The target was an M67 family metallopeptidase from Paenibacillus, possibly a single domain of the full protein. Its binding site centered on a helix bearing Pro72, Arg73, Trp75, Val76 and Cys79, followed by Tyr80 in a loop, with a helical stretch around Leu108 alongside.

Target sequence: MNDYDHKLFPTSNWVILPSVYLQLEKDSLTRYPQEACGILLGEATAASAVIDDYVPLNNTSSQPEQHFSLEPREWVKYCYHPRLLGLFHSHPTAPPYPSQTDLLQLPLFADLLKLYVIGSCEGKRPGANARPDFTMQGYYIIRDQRGLFALSKAELVQV

Starting sequence of the 86-residue minibinder: GNKKKRRILVKVVEKLARIFAGMDADFSAVLNDEEIVEAAIDKVLDLNPGVDDDDVDEDLLGDQLIEILFEPYDAVKEEKKRRRRR

Predicted starting complex, target first:
């Protein structure tokens, strides 16, 4: 492996504030069993990013338990926002990995975003009062060897 | 004058059309309808007379245009709801 391969892929540290993590968890559990979705704001450089705010958006999908859609009126407010970092959505009953539908829709967002975060409310829930556990996985938006948009796992550090 | 403001507003429409081309067919149709777009631009110009004495506020013009463009979008969505309920 030569040094060019290392420089071609992002090595950024992505930080998520604990308050944002809690907001993502709360929103996802509140909207369960529908997919939560919204905007991730913050500051980014070529080497790092800090996710410091979350703006929940209405899920306008006709099938909100399996998909999400954004209202154009709401989305347009953020398309040029100088602090726009990424999108979040949750999978109520699936792992925090991109579905085939998520990947097919990725070109709609890819030129505007630096990262994509998927939450999951699936998990073991002991007892009658148990709640879904919340987990999440961050992703860089990259182009694969065919030039198509793809998601590559990113380490999100909670500070 | 109005030529500078109109140029700014046309560029906003062109940019929105690129963003929404594959995202929302109804809003994309609004953005590509020349009569609707020209009417919306004229409305923004009517809201901003005499701005040439100050620096043009491109963000304000863009925000106003976007709000006005959603009026025909809302009308298209309401007509589709009526057709589906029949």
């Amino acid at each position: 492996m030569n040094d060019y391969d290392h420089k071609l892929f992002p090595t950024s540290n992505w930080v998520i504030l604990p308050s944002v993590y809690l907001q993502l968890e709360k929103d996802s559990l509140t909207r369960y069993p529908q997919e939560a979705c919204g905007i991730l704001l913050g500051e980014a450089t070529a080497a790092s990013a800090v996710i410091d705010d979350y703006v929940p958006l209405n899920n306008t999908s006709s099938q909100p338990e399996q998909h999400f859609s954004l209202e154009p009126r709401e989305w347009v407010k953020y398309c040029y926002h100088p602090r726009l970092l990424g999108l979040f959505h949750s999978h109520p009953t699936a792992p925090p990995y991109p579905s085939q539908t998520d990947l097919l829709q990725l070109p709609l967002f890819a030129d505007l975003l630096k990262l994509y975060v998927i939450g999951s409310c699936e998990g073991k829930r002991p007892g009658a009062n148990a709640r879904p556990d919340f987990t999440m996985q961050g992703y860089y938006i990259i182009r694969d060897q065919r030039g198509l948009f793809a998601l590559s796992k990113a380490e999100l550090v909670q500070v | 004058g109005n030529k500078k403001k109109r140029r700014i507003l046309v560029k906003v429409v062109e940019k929105l059309a690129r963003i929404f081309a594959g995202m929302d067919a109804d809003f994309s149709a609004v953005l590509n309808d020349e009569e609707i777009v020209e009417a919306a631009i004229d409305k923004v110009l009517d809201l901003n007379p005499g701005v040439d004495d100050d620096d043009v506020d491109e963000d304000l013009l863009g925000d106003q245009l976007i709000e006005i463009l959603f009026e025909p979008y809302d009308a298209v969505k309401e007509e589709k709801k009526r057709r589906r309920r029949r």

All structures and binding effects here were model predictions, so experiments might show otherwise. Each variant was made from the best binder so far, called the parent sequence, and compared with it.

## Variant 1: positions 15 and 74

With Lys15Val and Asp74Ile, the binder's engagement with the target was predicted to be impaired. Lys15, in helix 1, had rested against target Tyr80, while Asp74, in helix 4, had formed a salt bridge with target Arg73. The variant could not be placed reliably. Valine has less reach and isoleucine cannot pair with a charge, so either mutation could have been responsible.

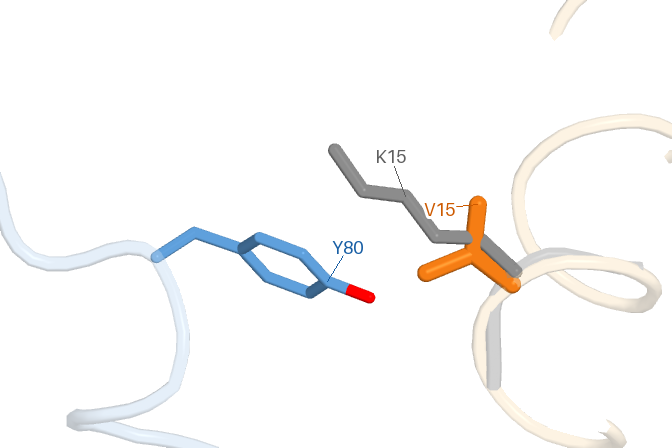
Lys15Val near target Tyr80, laid onto the parent's pose, with the old side chain gray, the new one orange and target residues blue. The close-ups each come from a single predicted structure, whose polar contacts are dashed; the text counts only contacts that most of the models share.

## Variant 2: position 70

Given Phe70Asp, the binder was expected to bind worse. The helix 4 phenylalanine had covered target Pro72, Arg73 and Val76, and with aspartate the binding mode became uncertain. Despite the arginine nearby, a short, charged side chain probably suited this largely nonpolar patch poorly.

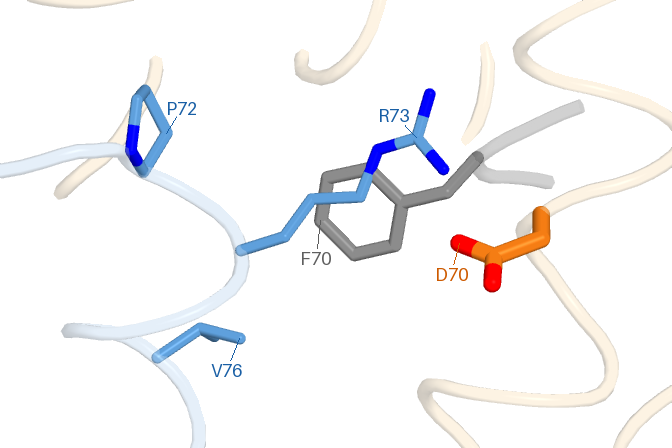
Phe70Asp with target Pro72, Arg73 and Val76.

## Variant 3: position 20

The Phe20Tyr variant's predicted binding was judged worse than that of the parent sequence. Phe20, in helix 1, had nestled against target Pro72, Trp75 and Val76. Adding just a hydroxyl left no dependable pose, perhaps because this hydrophobic spot offered it neither room nor a hydrogen-bond partner.

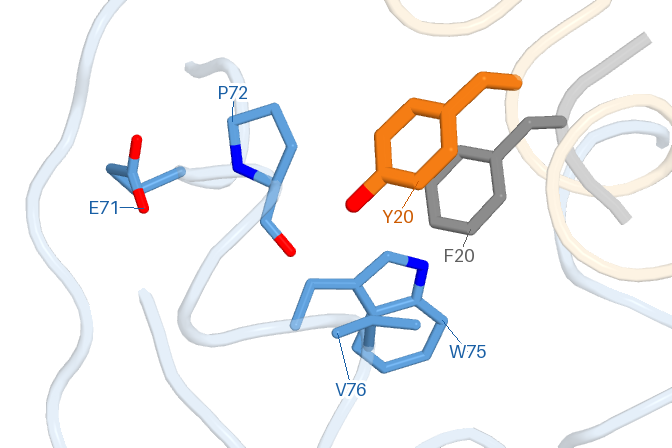
Phe20Tyr with target Glu71, Pro72, Trp75 and Val76.

## Variant 4: positions 16 and 73

When Leu16Lys and Tyr73His were introduced, modelled binding weakened. Leu16, in helix 1, had grazed target Val76 and Tyr80, and the binder's Tyr73, in helix 4, had leaned on target Pro72. No clear placement emerged. Both mutations made nonpolar contacts more polar, a plausible cost, but their effects could not be separated.

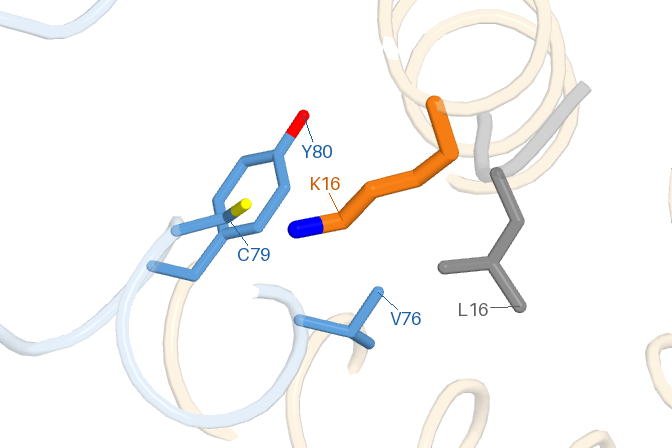
Leu16Lys with target Val76, Cys79 and Tyr80.

## Variant 5: position 23

Carrying Met23Phe, the design was predicted to be a far stronger binder. The methionine, in the loop after helix 1, had contacted target Trp75, Leu108 and Phe109. Phenylalanine kept these partners and also reached target Leu70, suggesting that a broad, rigid ring filled this hydrophobic pocket more fully. The variant became the parent sequence.

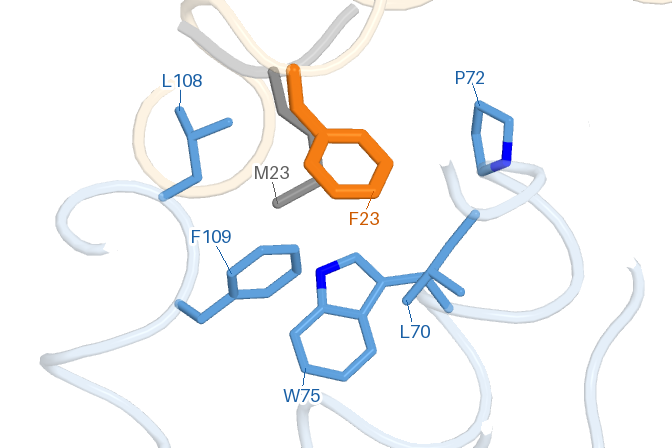
Met23Phe with target Leu70, Pro72, Trp75, Leu108 and Phe109.

## Variant 6: position 59

The Asp59Tyr variant's affinity was estimated to be lower than the parent's. Neither side chain at this helix 4 position made lasting contact with the target, so the contacts did not explain the decline.

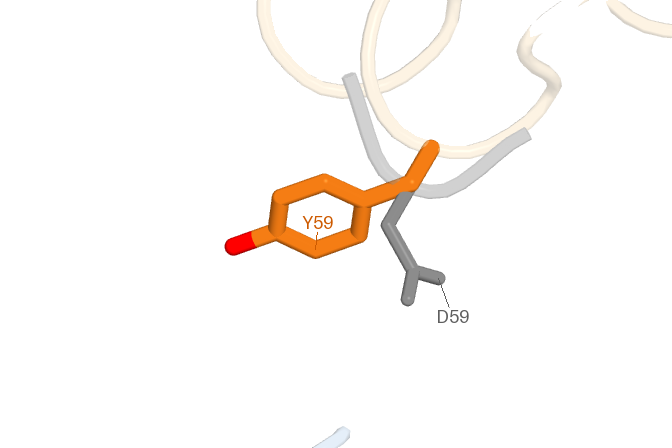
Asp59Tyr, with no target residue close enough to be drawn.

## Variant 7: positions 63 and 70

With Asp63Asn and Phe70Met, both in helix 4, predicted engagement was enhanced. Asp63 had had no steady partner, whereas the neutral asparagine lay against target Tyr80. Met70 kept target Arg73 but gave up the phenylalanine's hold on Pro72 and Val76.

The binder also shifted. In helix 1, Val12 gained target Tyr80 as Lys15 drew back from it, Leu16 gained Cys79, Ile19 moved from Cys79 to Leu108, and Phe20 left Pro72. The benefit may have come from this reseating, and neither mutation could be credited alone. Both were carried forward.

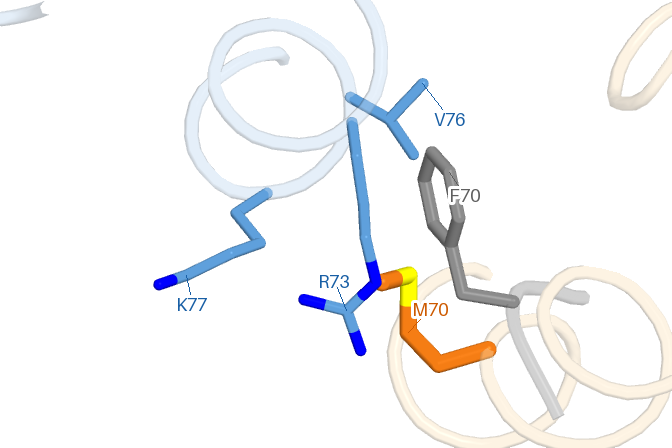
Phe70Met with target Arg73, Val76 and Lys77, with the old binder laid onto the new pose.

## Variant 8: position 31

Given Leu31Phe, the binder was expected to bind far worse. Neither residue at this helix 2 position steadily touched the target. Elsewhere, binder Phe20 and Phe27 gained target Pro72 and Met70 gained Val76, while Ile19 lost Leu108 and Tyr73 lost Val76. The larger ring may have disturbed the binder's own packing, though these exchanges did not explain so large a drop.

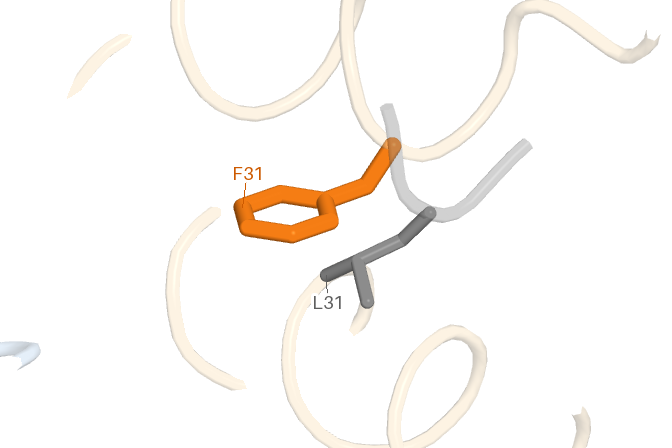
Leu31Phe, with no target residue near enough to be shown.

## Variant 9: positions 15 and 59

The variant with Lys15Phe and Asp59Tyr was judged far worse in predicted binding. Lys15 had only brushed target Tyr80, Asp111 and Leu112, and phenylalanine pressed against them. Tyr59 met target Tyr80 and Pro82, where aspartate had just skimmed Tyr80. Binder Glu58 and Met70 also gained contacts, but Ile19 lost target Leu108. The added contact may not have made up for removing a positive charge beside target Asp111.

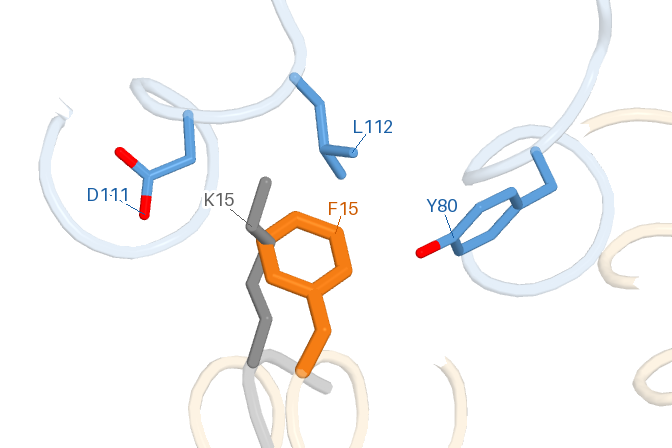
Lys15Phe with target Tyr80, Asp111 and Leu112.

## Variant 10: positions 18 and 23

When Arg18His and Phe23Asp were introduced, modelled binding weakened. In helix 1, His18 exchanged arginine's faint contact with target Asp111 for packing against Leu108, which binder Ile19 lost. Phe23 had sat against target Pro72 and Leu108 in the shifted pose, but aspartate only grazed Pro72. Replacing the ring with a charge in this hydrophobic pocket was the likelier cause, although it was not isolated.

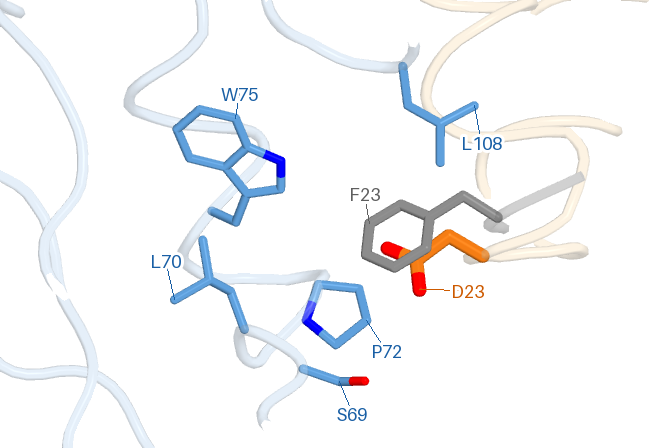
Phe23Asp with target Ser69, Leu70, Pro72, Trp75 and Leu108.

## Variant 11: position 59

Carrying Asp59Tyr alone, the design was predicted to bind about as well as the parent sequence, which was retained. Aspartate's slight touch on target Tyr80 became firm contact, and the tyrosine hydrogen-bonded to the backbone of target Leu112. Binder Glu58 gained packing and a hydrogen bond with Tyr80, while Leu16 lost target Cys79. Gains and losses may have cancelled. This result pointed to Lys15Phe, alone or in combination, as the problem in variant 9.

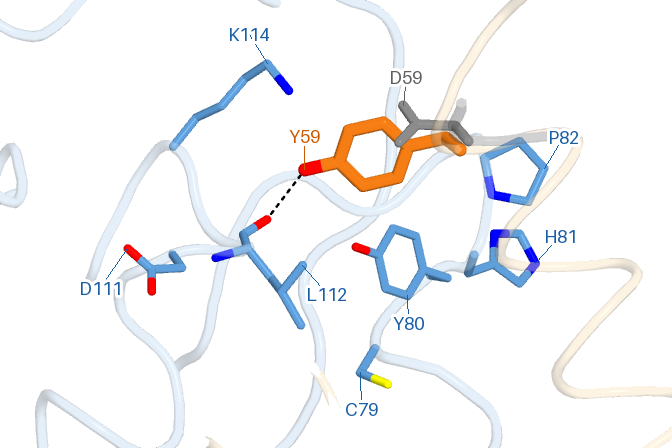
Asp59Tyr with target Cys79, Tyr80, His81, Pro82, Asp111, Leu112 and Lys114.

## Variant 12: positions 15 and 66

With Lys15Phe and Ile66Val, affinity was estimated to be lower than the parent's. Phe15 again turned light contacts with target Tyr80, Asp111 and Leu112 into close ones, while binder Ile19 lost Leu112. In helix 4, the shorter Val66 kept target Val76 but no longer reached Tyr80. The recurrence cast suspicion on Phe15 without clearing the valine.

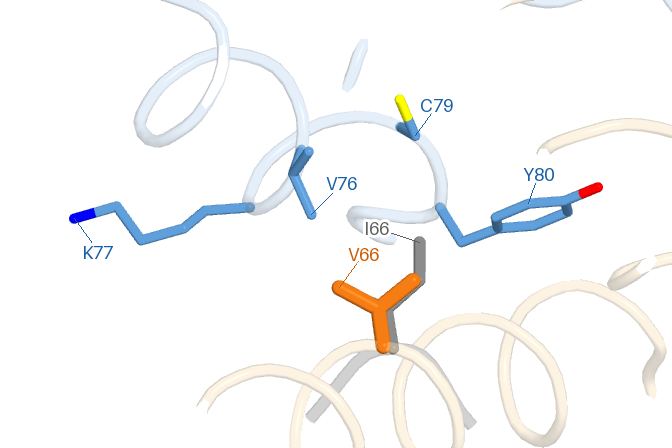
Ile66Val with target Val76, Lys77, Cys79 and Tyr80.

## Variant 13: positions 12 and 70

With Val12Leu and Met70Asp, predicted engagement was severely impaired. Val12 had rested on target Tyr80 and Met70 on target Arg73, and the variant had no trustworthy pose. Leucine may have crowded the tyrosine, but aspartate at 70 had already been unfavorable alone, again suggesting a need for nonpolar bulk there.

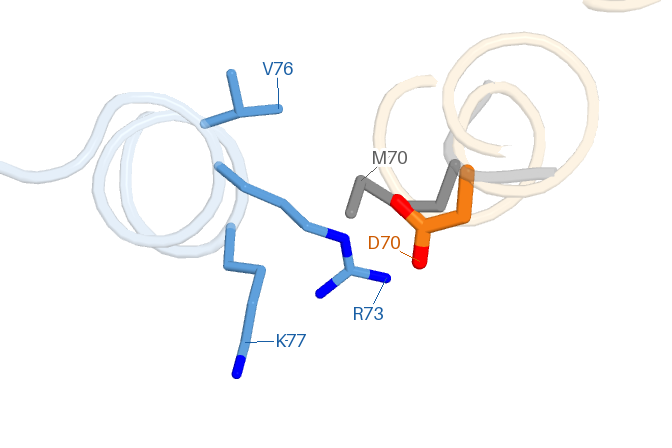
Met70Asp with target Arg73, Val76 and Lys77, laid onto the parent's pose.

## Variant 14: positions 20 and 66

Given Phe20Met and Ile66Val, the binder was expected to bind far worse. Phe20 had spanned target Trp75, Val76 and Cys79, whereas methionine held only Val76. Val66 again lost target Tyr80, and binder Ile19 lost Leu108. Both mutations removed hydrophobic surface, and a flexible methionine was probably a poor substitute for the central ring.

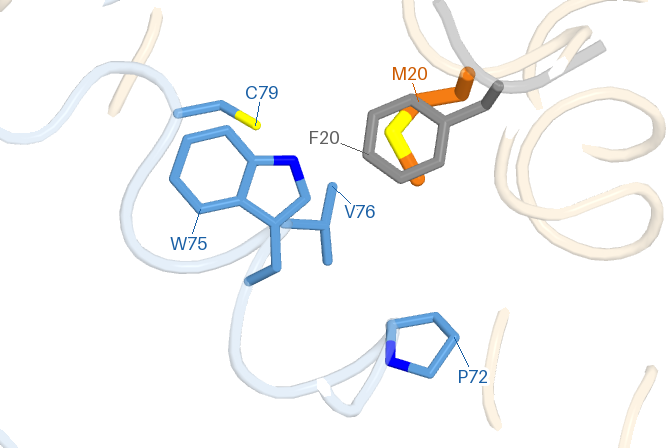
Phe20Met with target Pro72, Trp75, Val76 and Cys79.

## Variant 15: positions 27 and 58

The variant with Phe27Arg and Glu58Gln was judged far worse in predicted binding. Phe27, in helix 2, had lain against target Val76, while Glu58, in helix 4, had scarcely reached target Tyr80. The variant's placement was uncertain. Putting a charge against valine seemed the likelier liability, though neither mutation was tested alone.

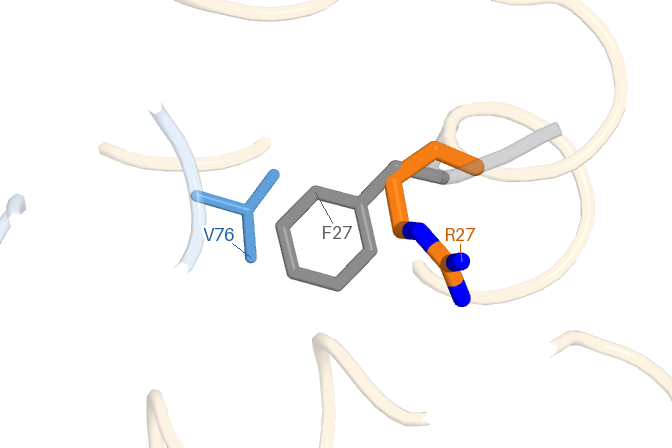
Phe27Arg near target Val76, laid onto the parent's pose.

## Variant 16: positions 16 and 24

When Leu16Phe and Asp24Asn were introduced, modelled binding weakened sharply. Phe16 kept leucine's contacts with target Cys79 and Tyr80. In the loop, Asn24 kept target Pro72 and added a hydrogen bond to the Leu70 backbone.

The binder shifted, however. Its Gly22 backbone bonded to target Gln105, Phe23 moved from Pro72 to Phe68, Phe20 moved from Cys79 to Pro72, and Val12 lost Tyr80. The bulkier residue at 16 may have pushed helix 1 out of position, a cost the new hydrogen bonds apparently did not repay.

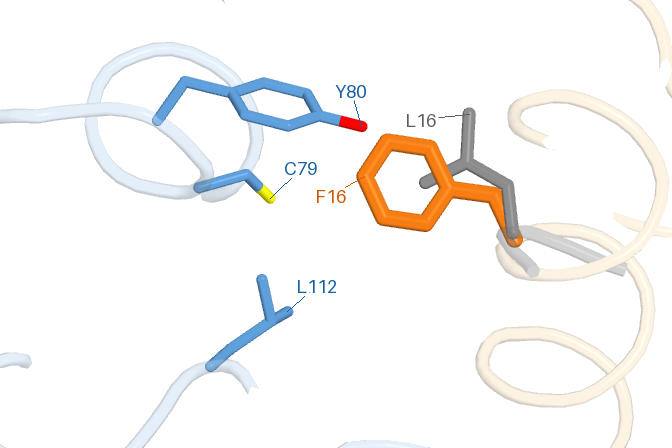
Leu16Phe with target Cys79, Tyr80 and Leu112, with the old binder laid onto the new pose.

## Variant 17: positions 27 and 66

Carrying Phe27Leu and Ile66Val, the design was predicted to be a stronger binder. Both smaller side chains kept target Val76, although Val66 gave up Tyr80. Binder Phe20 gained target Pro72 as Phe23 lost it, and binder Tyr73 left Val76. Less bulk around Val76 may have let Phe20 settle more fully. Ile66Val had also appeared in variants that fared worse, so its own contribution remained unclear. Both mutations were kept.

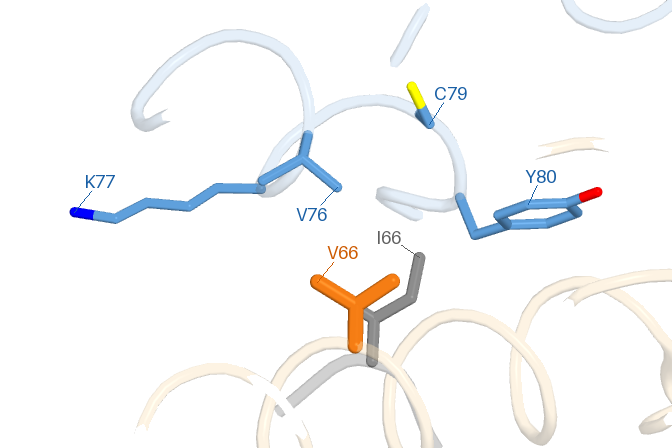
Ile66Val beside target Val76, Lys77, Cys79 and Tyr80.

## The final design

Variant 17 was the best overall and was predicted to bind far better than the starting design, with a confidently modelled interface. It carried Met23Phe, Phe27Leu, Asp63Asn, Ile66Val and Phe70Met.

Final sequence: GNKKKRRILVKVVEKLARIFAGFDADLSAVLNDEEIVEAAIDKVLDLNPGVDDDDVDEDLLGNQLVEILMEPYDAVKEEKKRRRRR

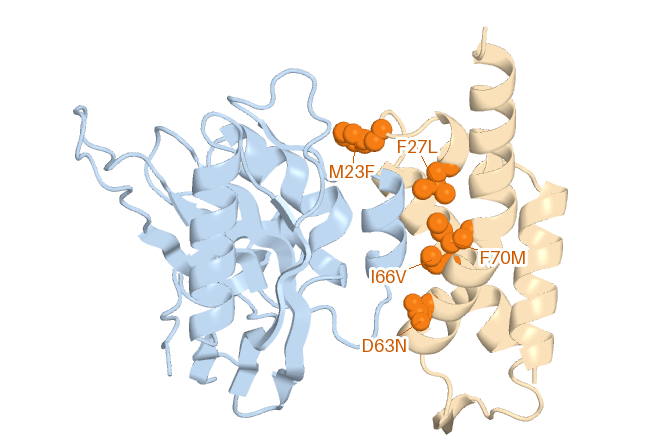
The whole final complex, with the target pale blue, the binder pale orange and the side chains that differ from the start as orange spheres.

## What the target wanted

The predictions favored a hydrophobic center built on two binder phenylalanines. Phe20 covered target Pro72, Trp75, Val76 and Cys79, and did not tolerate even an added hydroxyl. Phe23, finally resting on target Leu108, gave the only predicted gain traced to a single mutation.

Around them, moderately sized aliphatic side chains fared best. Binder Leu27, Val66 and Met70 surrounded target Val76, with Met70 also reaching Arg73 and Lys77. Binder Val12 and Leu16, joined by the neutral Asn63, met target Tyr80, and Ile19 lay against Leu112. At the edges, the favored design had salt bridges from binder Lys15 to target Asp111 and from binder Asp74 to target Arg73.

The predictions disfavored aspartate at binder position 70 and phenylalanine at 31. On the weaker evidence of paired mutations, they also disfavored charges at 16, 23 and 27, phenylalanine at 15 or 16, and methionine at 20. Extra peripheral contacts and hydrogen bonds, such as those of Tyr59, did not by themselves improve predicted binding.